# Mutating a minibinder against a DUF1492 domain-containing protein

The target was a DUF1492 domain-containing protein: MSKDQTRAEELLNELRIIPKIIKTLAEDSEAIRGALLTAPQWSDMRVTGGLRQSQEDKNIKVIDKTEYHQAEIDKLIKRREEITSIIMQLPMIQAHILNVTYLKCDNYDEAMDYLDIRNRNKYFKNLRIAKEKLNLILENTE

The starting minibinder, 74 residues long, was: DEEELEEELKMLRFMYRFYKREYRRLMEMLEEALEKGDDRNGFEIEFLREELFSIQQILRKLDKEIREAERRLQ

This is the structural model for those sequences.
């Protein structure tokens, strides 16, 4: 455990990564399906029943990989819900800043624009307070 | 103190308007996705429904905190 990272910072860093992993898994699933396309079959999403017709080996590999990606996505969604439910224990001002900073945005400048906060010192002060309150919640739950 | 509570209430009301606009925006996106067809957009539709539910809970909690802050100012 790093002495420079609190439990709150570890949790928030995990939250930041989840949407990126979900996006990557969703894009990989779409690319795999595209590789199996004959154009008419792919435009019809009911192809699940027909995926095993002319290219059964490739269809089996696509089905297996997309099922794995869906299971991973479901786990990530569930973990995101767990983390956000903890954040929602905070007063909404602190919860809002954390949600925008770590879930909606990729960097602090984007988060400040999203929140319509123009004073950089005010933003980071409020962010620090939100992290401190989150850490108190996490330490009290052991 | 009353000045701190007034500033808190101002921020909470700003957040409420912000999330209400976000809810409306996502509802429009959901309506558009549903019009294009369920089979192509199933993954997007599910994400939008989950996000809308989350924002609805945020709006309910904001409403509670706004009413509490208003009560304390009286």
């Amino acid at each position: 455990m790093s002495k420079d990272q609190t439990r709150a910072e570890e949790l928030l860093n995990e939250l930041r990564i989840i949407p990126k992993i979900i996006k990557t898994l969703a894009e990989d699933s779409e690319a795999i399906r595209g590789a199996l396309l004959t154009a008419p079959q792919w435009s019809d999403m009911r192809v699940t029943g027909g995926l095993r017709q002319s290219q059964e080996d490739k269809n089996i590999k696509v089905i297996d990989k997309t099922e794995y990606h869906q299971a991973e996505i479901d786990k990530l969604i569930k973990r995101r819900e767990e983390i956000t439910s903890i954040i929602m224990q905070l007063p909404m001002i602190q919860a809002h800043i954390l949600n925008v900073t770590y879930l909606k945005c990729d960097n602090y400048d984007e988060a400040m624009d999203y929140l319509d906060i123009r004073n950089r010192n005010k933003y980071f002060k409020n962010l620090r307070i939100a992290k401190e309150k989150l850490n108190l919640i996490l330490e009290n739950t052991e | 103190d009353e000045e701190e509570l007034e500033e808190e209430l101002k921020m909470l009301r700003f957040m409420y308007r912000f999330y209400k606009r976000e809810y409306r925006r996502l509802m429009e996106m959901l309506e558009e996705a549903l019009e294009k067809g369920d089979d192509r957009n199933g993954f997007e539709i599910e994400f939008l429904r989950e996000e809308l539910f989350s924002i609805q809970q945020i709006l309910r909690k904001l409403d509670k905190e706004i009413r509490e802050a208003e009560r304390r100012l009286q």

All structures and binding outcomes described here were computed rather than measured.

## Phe47Val

Binder Phe47, in helix 2, had no assignable contacts because the starting design could not be placed reliably on the target. The predicted effect of Phe47Val on binding was positive, and this candidate became the parent sequence. Valine only grazed target Ile22, so removing an obstructive ring probably mattered more than the new contact.

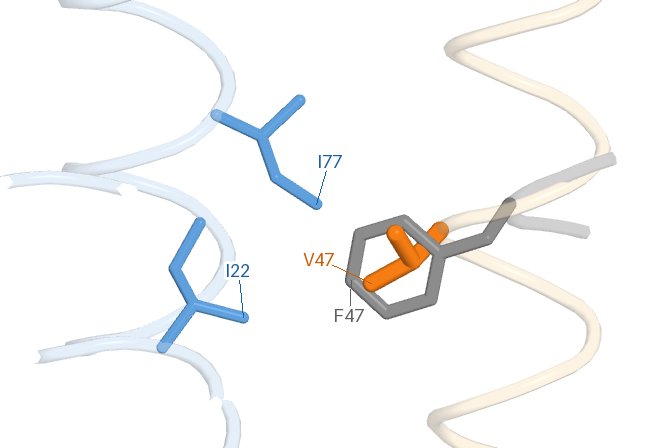
Phe47Val near target Ile22 and Ile77, with the old side chain gray, the new one orange and target residues blue. Dashes in these pictures mark polar contacts in a single prediction; a bond that most other predictions lack is treated as absent in the text.

## Phe43Leu and Lys61Glu

In helix 2, binder Phe43 rested against target Ser29, Gln70 and Ile73. Binder Lys61 lay against target Met88 and Met92 and hydrogen-bonded to the Met88 backbone. The pair was predicted to be highly unfavorable and was dropped. No reliable binding mode remained. Glutamate cannot donate lysine's hydrogen bond, but either mutation could have been responsible.

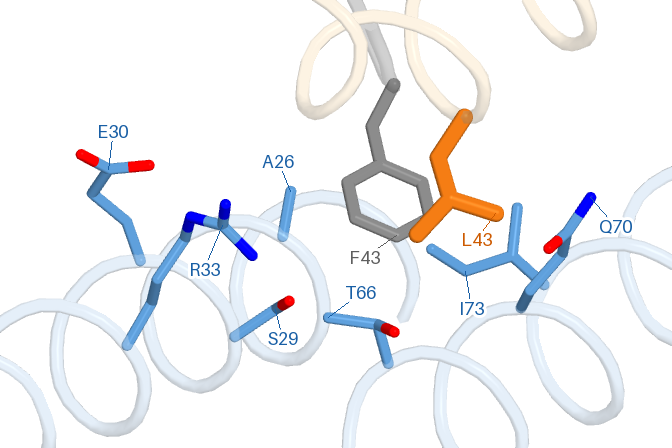
Phe43Leu near target Ser29, Gln70 and Ile73.

## Glu50Ser and Glu51Asp

Binder Glu50 pressed against target Ile77 and Glu81, bringing two negative charges together, while binder Glu51 formed a salt bridge with target Arg80. Introduced into the parent sequence, these mutations produced a large predicted gain in binding, and both were kept.

Ser50 hydrogen-bonded to target Arg80 and Glu81, and Asp51 preserved the salt bridge. Elsewhere, binder Glu46 gained a hydrogen bond to target Gln70, and binder Lys61 reached the target's Leu90 backbone and Pro91. Replacing repulsion with hydrogen bonding plausibly seated the helix better, though this candidate did not separate the two mutations.

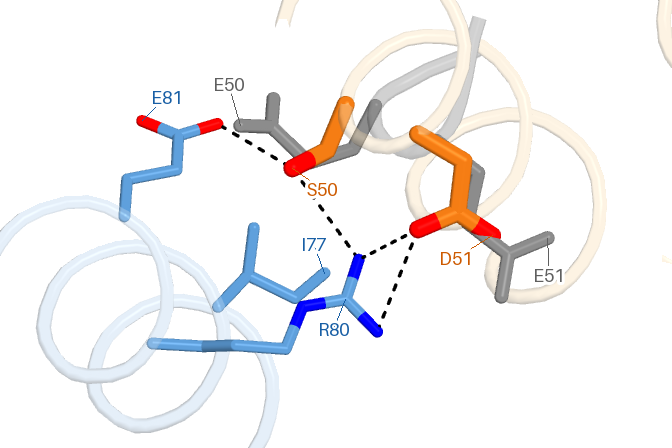
Glu50Ser and Glu51Asp with target Ile77, Arg80 and Glu81.

## Met15Asp and Leu62Met

Binder Met15, in helix 1, covered target Met92, Ile93 and His96, and binder Leu62 met Met92 from helix 2. The double mutant was predicted to reduce affinity sharply and was discarded. Met62 still touched target Met92, but Asp15 retained only His96. Despite new contacts elsewhere, binder Lys61 lost target Leu90 and Pro91. A short, charged side chain on a hydrophobic patch was the likelier culprit.

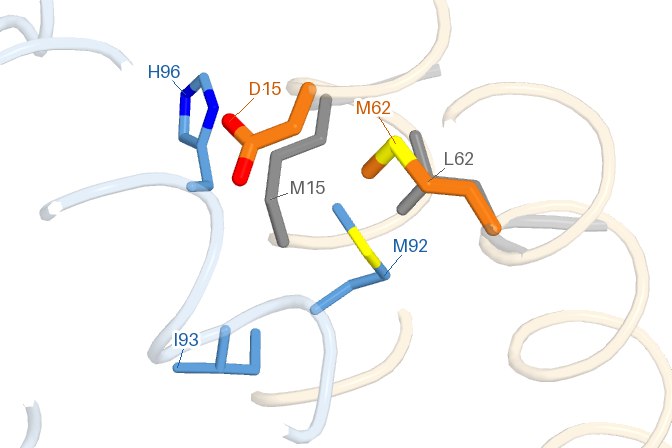
Met15Asp and Leu62Met with target Met92, Ile93 and His96.

## Phe53Lys

Binder Phe53 made no persistent contact with the target. The computed effect of Phe53Lys was about neutral, and the parent sequence stood. Lysine only brushed target Glu81 and formed no salt bridge, which may be why the complementary charge brought nothing.

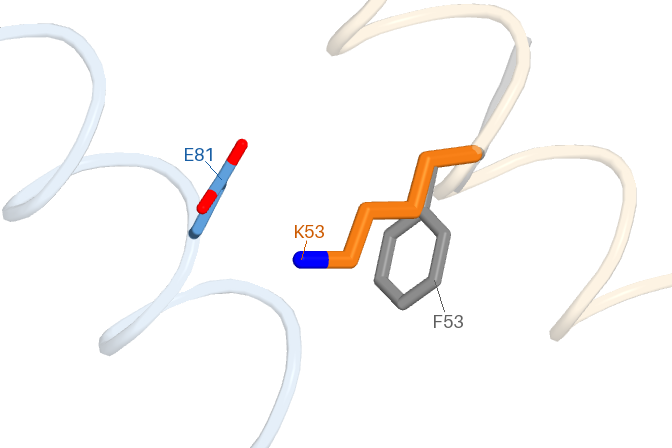
Phe53Lys beside target Glu81.

## Tyr19Asp and Glu65Phe

Binder Tyr19, in helix 1, leaned on target His96 and hydrogen-bonded to it. Binder Glu65 lay against target Pro91 and Met92, with a hydrogen bond to the Met92 backbone. The prediction for this pair was strongly unfavorable, and it was set aside. The binder no longer had a well-defined placement. Aspartate lacks tyrosine's reach and phenylalanine has no polar group for the backbone, so either loss might explain it.

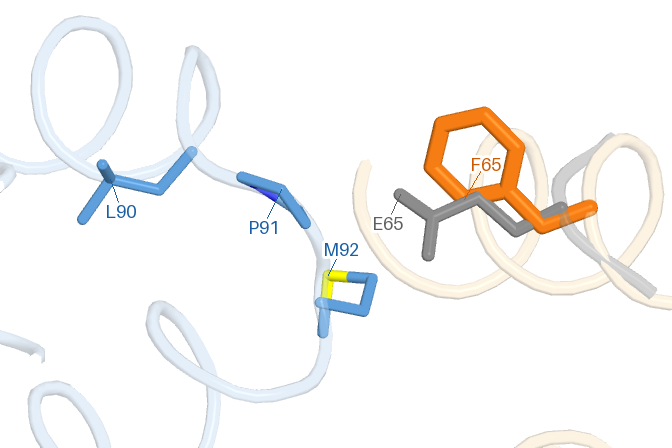
Glu65Phe, overlaid on the parent's pose, near target Leu90, Pro91 and Met92.

## Phe18Ile and Tyr19Leu

Binder Phe18 contacted target His96 and Tyr114, while binder Tyr19 touched and hydrogen-bonded to His96. Together, the mutations caused a large loss in predicted binding and were not retained. The complex could not be modelled with confidence. Both replacements were hydrophobic, suggesting that this site needed ring shape, the hydroxyl or both.

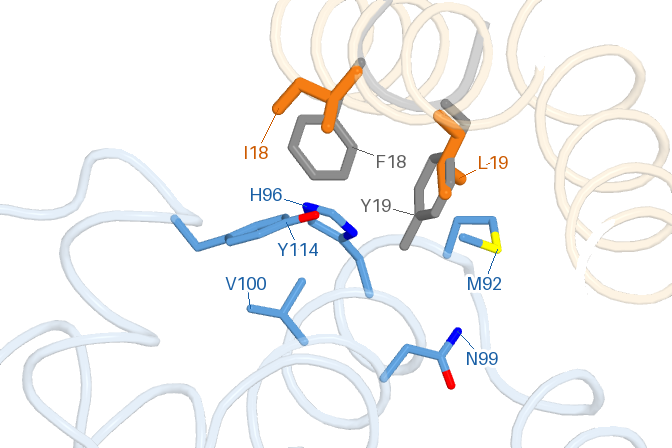
Phe18Ile and Tyr19Leu, overlaid on the parent's pose, near target His96, Val100 and Tyr114.

## Ser50Thr and Lys61Pro

Binder Ser50 hydrogen-bonded to target Arg80 and Glu81. Binder Lys61 bonded to the backbone of target Met88 and Leu90 and lay along Met88, Pro91 and Met92. This candidate was classed as strongly affinity-reducing in the prediction and was rejected. It had no dependable binding mode. Proline removes lysine's amine and tends to break helices, though threonine may have contributed too.

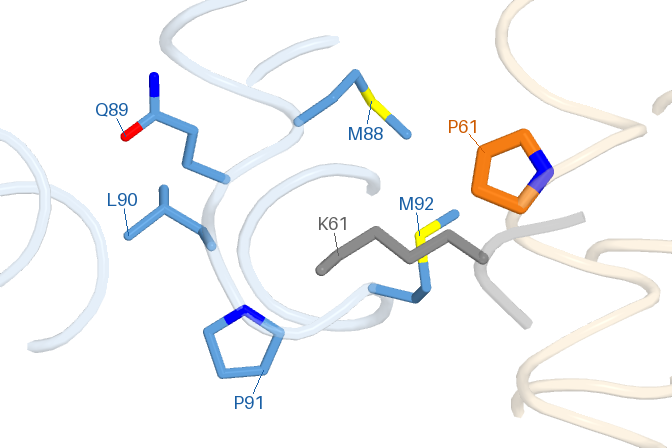
Lys61Pro beside the target stretch from Met88 to Met92.

## Met11Phe

Binder Met11, in helix 1, only skimmed target Ile93. The modelled effect of Met11Phe was negative, so methionine stayed. The ring made fuller contact with Ile93, but binder Lys61 lost its bond to the target Leu90 backbone, and binder Lys61 and Glu65 both left target Pro91. The added bulk may have levered helix 2 away from that loop.

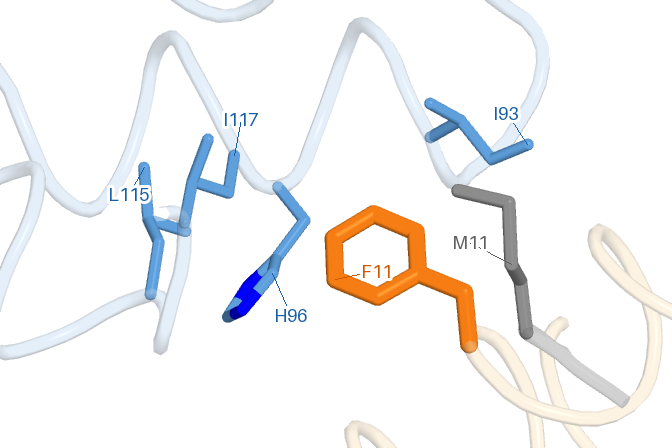
Met11Phe near target Ile93 and His96.

## Leu12Ile and Lys61Tyr

Binder Leu12 lightly touched target Met92 and Ile93, while binder Lys61 held the backbone of target Met88 and Leu90. The combination was predicted to be very unfavorable and went no further. No convincing complex emerged. Tyrosine probably could not mimic a flexible chain tipped with an amine, although Leu12Ile was not tested separately.

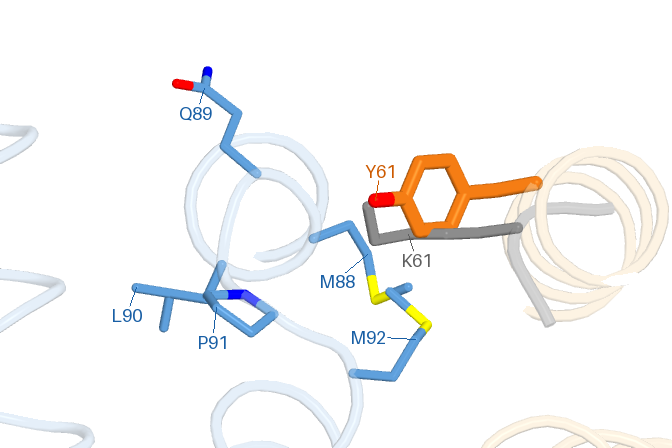
Lys61Tyr with target Met88, Leu90, Pro91 and Met92.

## Glu8Leu and Leu12Phe

In helix 1, binder Glu8 grazed target Ile93, and binder Leu12 grazed Met92 and Ile93. In the parent sequence, these mutations produced a predicted loss in binding, and neither was kept.

Leu8 remained marginal, while Phe12 settled against target Met92. New contacts included a hydrogen bond from binder Tyr19 to target Asn99, but binder Lys61 lost side-chain contact with target Met88, and binder Lys61 and Glu65 both lost Pro91. As with Met11Phe, a bigger residue on helix 1 seemed to displace helix 2.

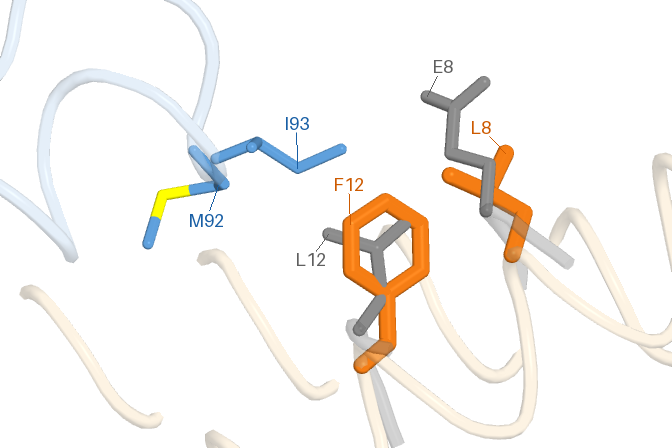
Glu8Leu and Leu12Phe with target Met92 and Ile93.

## Ser54Ile

Binder Ser54, in helix 2, had no lasting contact with the target. Ser54Ile was predicted to enhance affinity, and this candidate became the parent sequence. Isoleucine reached target Glu81 and Thr84, and binder Phe53 now also rested against Glu81. The larger side chain probably filled a gap, using the nonpolar portions of those polar target residues.

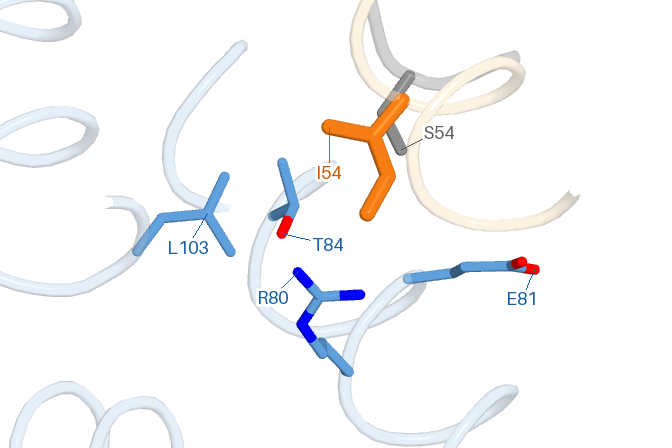
Ser54Ile near target Arg80, Glu81 and Thr84.

## Asp39Ser

Binder Asp39, in helix 2, did not engage the target consistently. The predicted effect of Asp39Ser was essentially neutral, and it was not adopted. Serine made no regular contact either, as expected outside the interface.

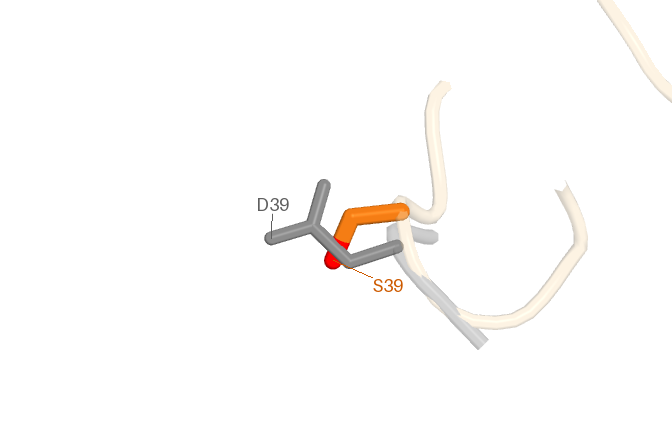
Asp39Ser, with no target residue close enough to be drawn.

## Phe43Tyr

Binder Phe43 now sat against target Ala26, Gln70 and Ile73. Phe43Tyr had no clear effect on computed binding, so phenylalanine remained. Tyrosine kept Ala26 and traded the other target contacts for Ile22, apparently an even exchange.

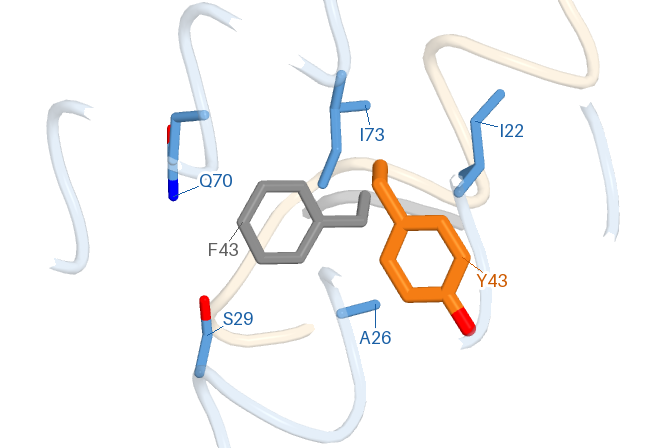
Phe43Tyr among target Ile22, Ala26, Gln70 and Ile73.

## Glu46Lys

Binder Glu46 hydrogen-bonded to target Gln70 and touched Ile77, but lay close to the similarly charged Asp74. Reversing its charge produced no net change in predicted binding, and the parent sequence was retained. Lysine formed a salt bridge with target Asp74 while giving up Gln70 and Ile77, so gain and loss probably cancelled.

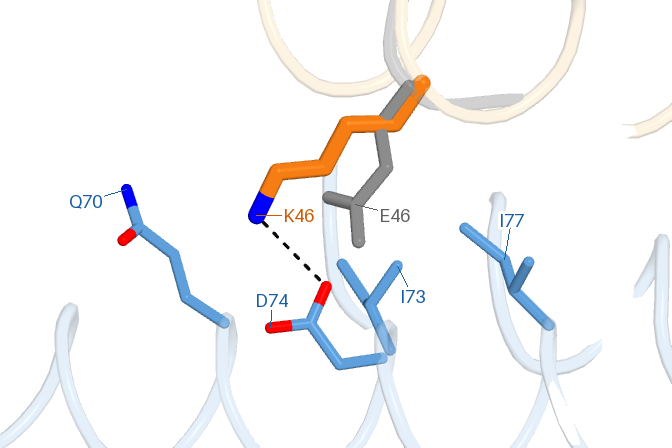
Glu46Lys with target Gln70, Asp74 and Ile77.

## Phe43Glu

The ring of binder Phe43 contacted target Ala26, Gln70 and Ile73. Phe43Glu was predicted to be roughly affinity-neutral and was not carried forward. Glutamate still touched target Ala26 and Ile73, despite approaching the negative Glu30. This tolerance suggested that the ring was dispensable, and pointed toward Lys61Glu in the earlier pairing with Phe43Leu.

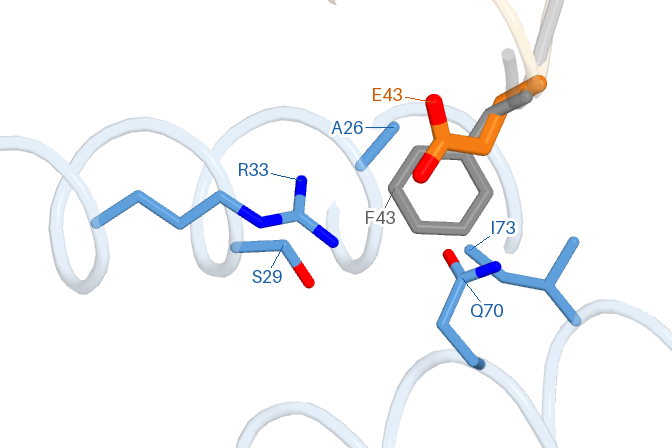
Phe43Glu near target Ala26, Gln70 and Ile73.

## Ser50Thr

In this parent sequence, binder Ser50 hydrogen-bonded to target Glu81. The effect of Ser50Thr alone on predicted binding was negative, and serine stayed. Threonine pressed against target Ile77 and Glu81 without making the hydrogen bond. Binder Glu46 also lost its bond to target Gln70, and binder Ile54 left Glu81. Even one extra methyl group seemed to crowd the site.

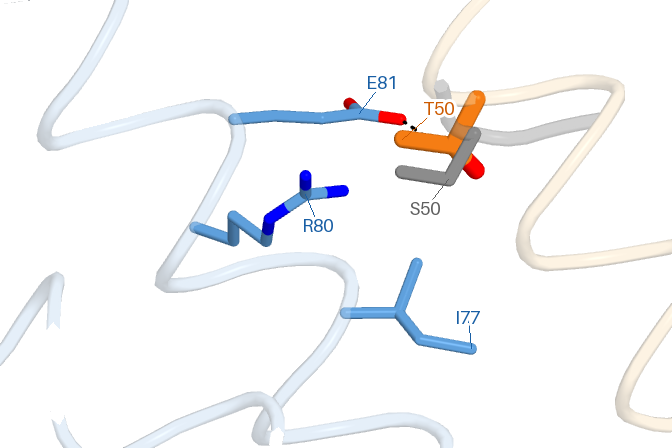
Ser50Thr with target Ile77, Arg80 and Glu81.

## Arg25Glu

Binder Arg25, in helix 1, lay near the likewise positive target Lys104. Arg25Glu made little difference in the prediction and was left out. Glutamate found no stable partner, suggesting that the original repulsion had cost little.

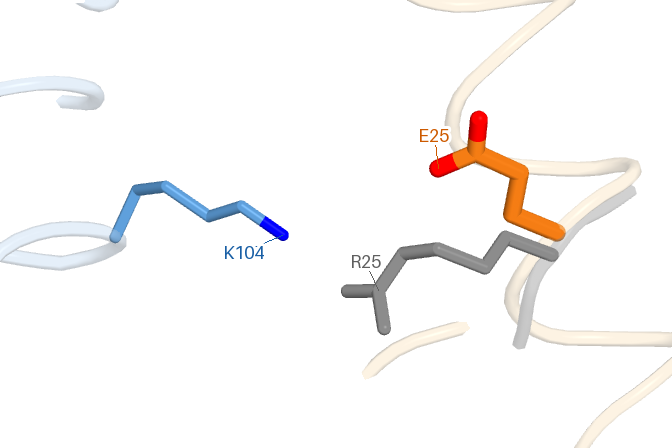
Arg25Glu near target Lys104.

## Ser50Glu

Binder Ser50 offered its hydroxyl to target Glu81. Restoring the original glutamate produced a large loss in predicted binding, and the parent sequence stood. Glu50 again pressed against target Ile77 and Glu81, putting like charges together, and binder Ile54 lost contact with Glu81. This reversal supported Glu50Ser as a major source of the earlier paired gain, probably through both size and charge.

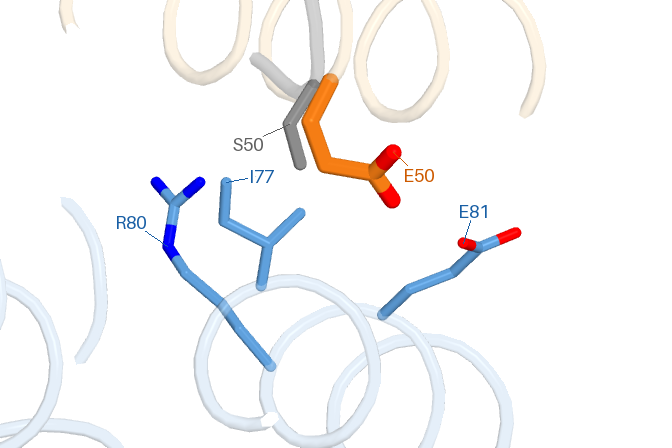
Ser50Glu with target Ile77, Arg80 and Glu81.

## The resulting design

The best design carried Phe47Val, Glu50Ser, Glu51Asp and Ser54Ile, all in helix 2. It had a confidently modelled interface and was predicted to bind far better than the start.

Its sequence was: DEEELEEELKMLRFMYRFYKREYRRLMEMLEEALEKGDDRNGFEIEVLRSDLFIIQQILRKLDKEIREAERRLQ

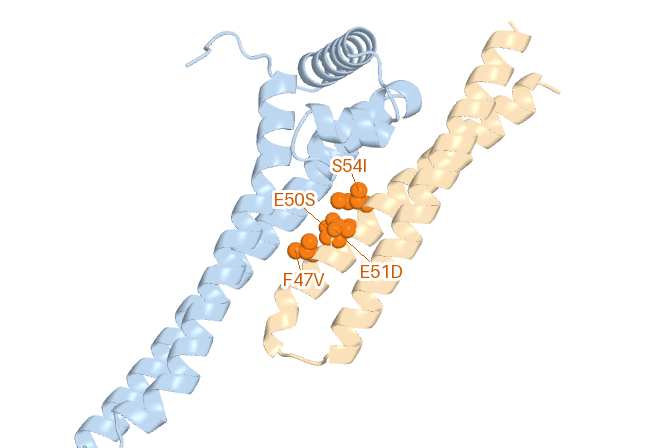
The final complex, with the target pale blue, the binder pale orange and side chains that differ from the start as orange spheres.

## What this target wants

The predictions favored a close fit of binder helix 2 along target Ile77, Arg80, Glu81 and Thr84. That meant a compact valine at binder position 47, a small serine at 50 hydrogen-bonding to Glu81, an acid at 51 pairing with Arg80, and a larger hydrophobic residue at 54. Threonine and especially glutamate were disfavored at 50.

Farther along, binder Lys61 and Glu65 hydrogen-bonded to the target backbone between Met88 and Met92, with binder Ile58 and Leu62 adding hydrophobic contact. On helix 1, binder Met15, Phe18 and Tyr19 surrounded target His96, and binder Glu22 engaged target Lys104 and Tyr114. The predictions favored keeping this arrangement, although positions 15, 18, 19, 61, 62 and 65 were changed only in paired mutations, and 22 and 58 not at all.

Aromatic bulk at binder position 11, and probably 12, was best avoided, since it came with lost contacts around target Pro91. Positions 25, 39, 43, 46 and 53 tolerated the single mutations tried, with no predicted gain even from a new salt bridge.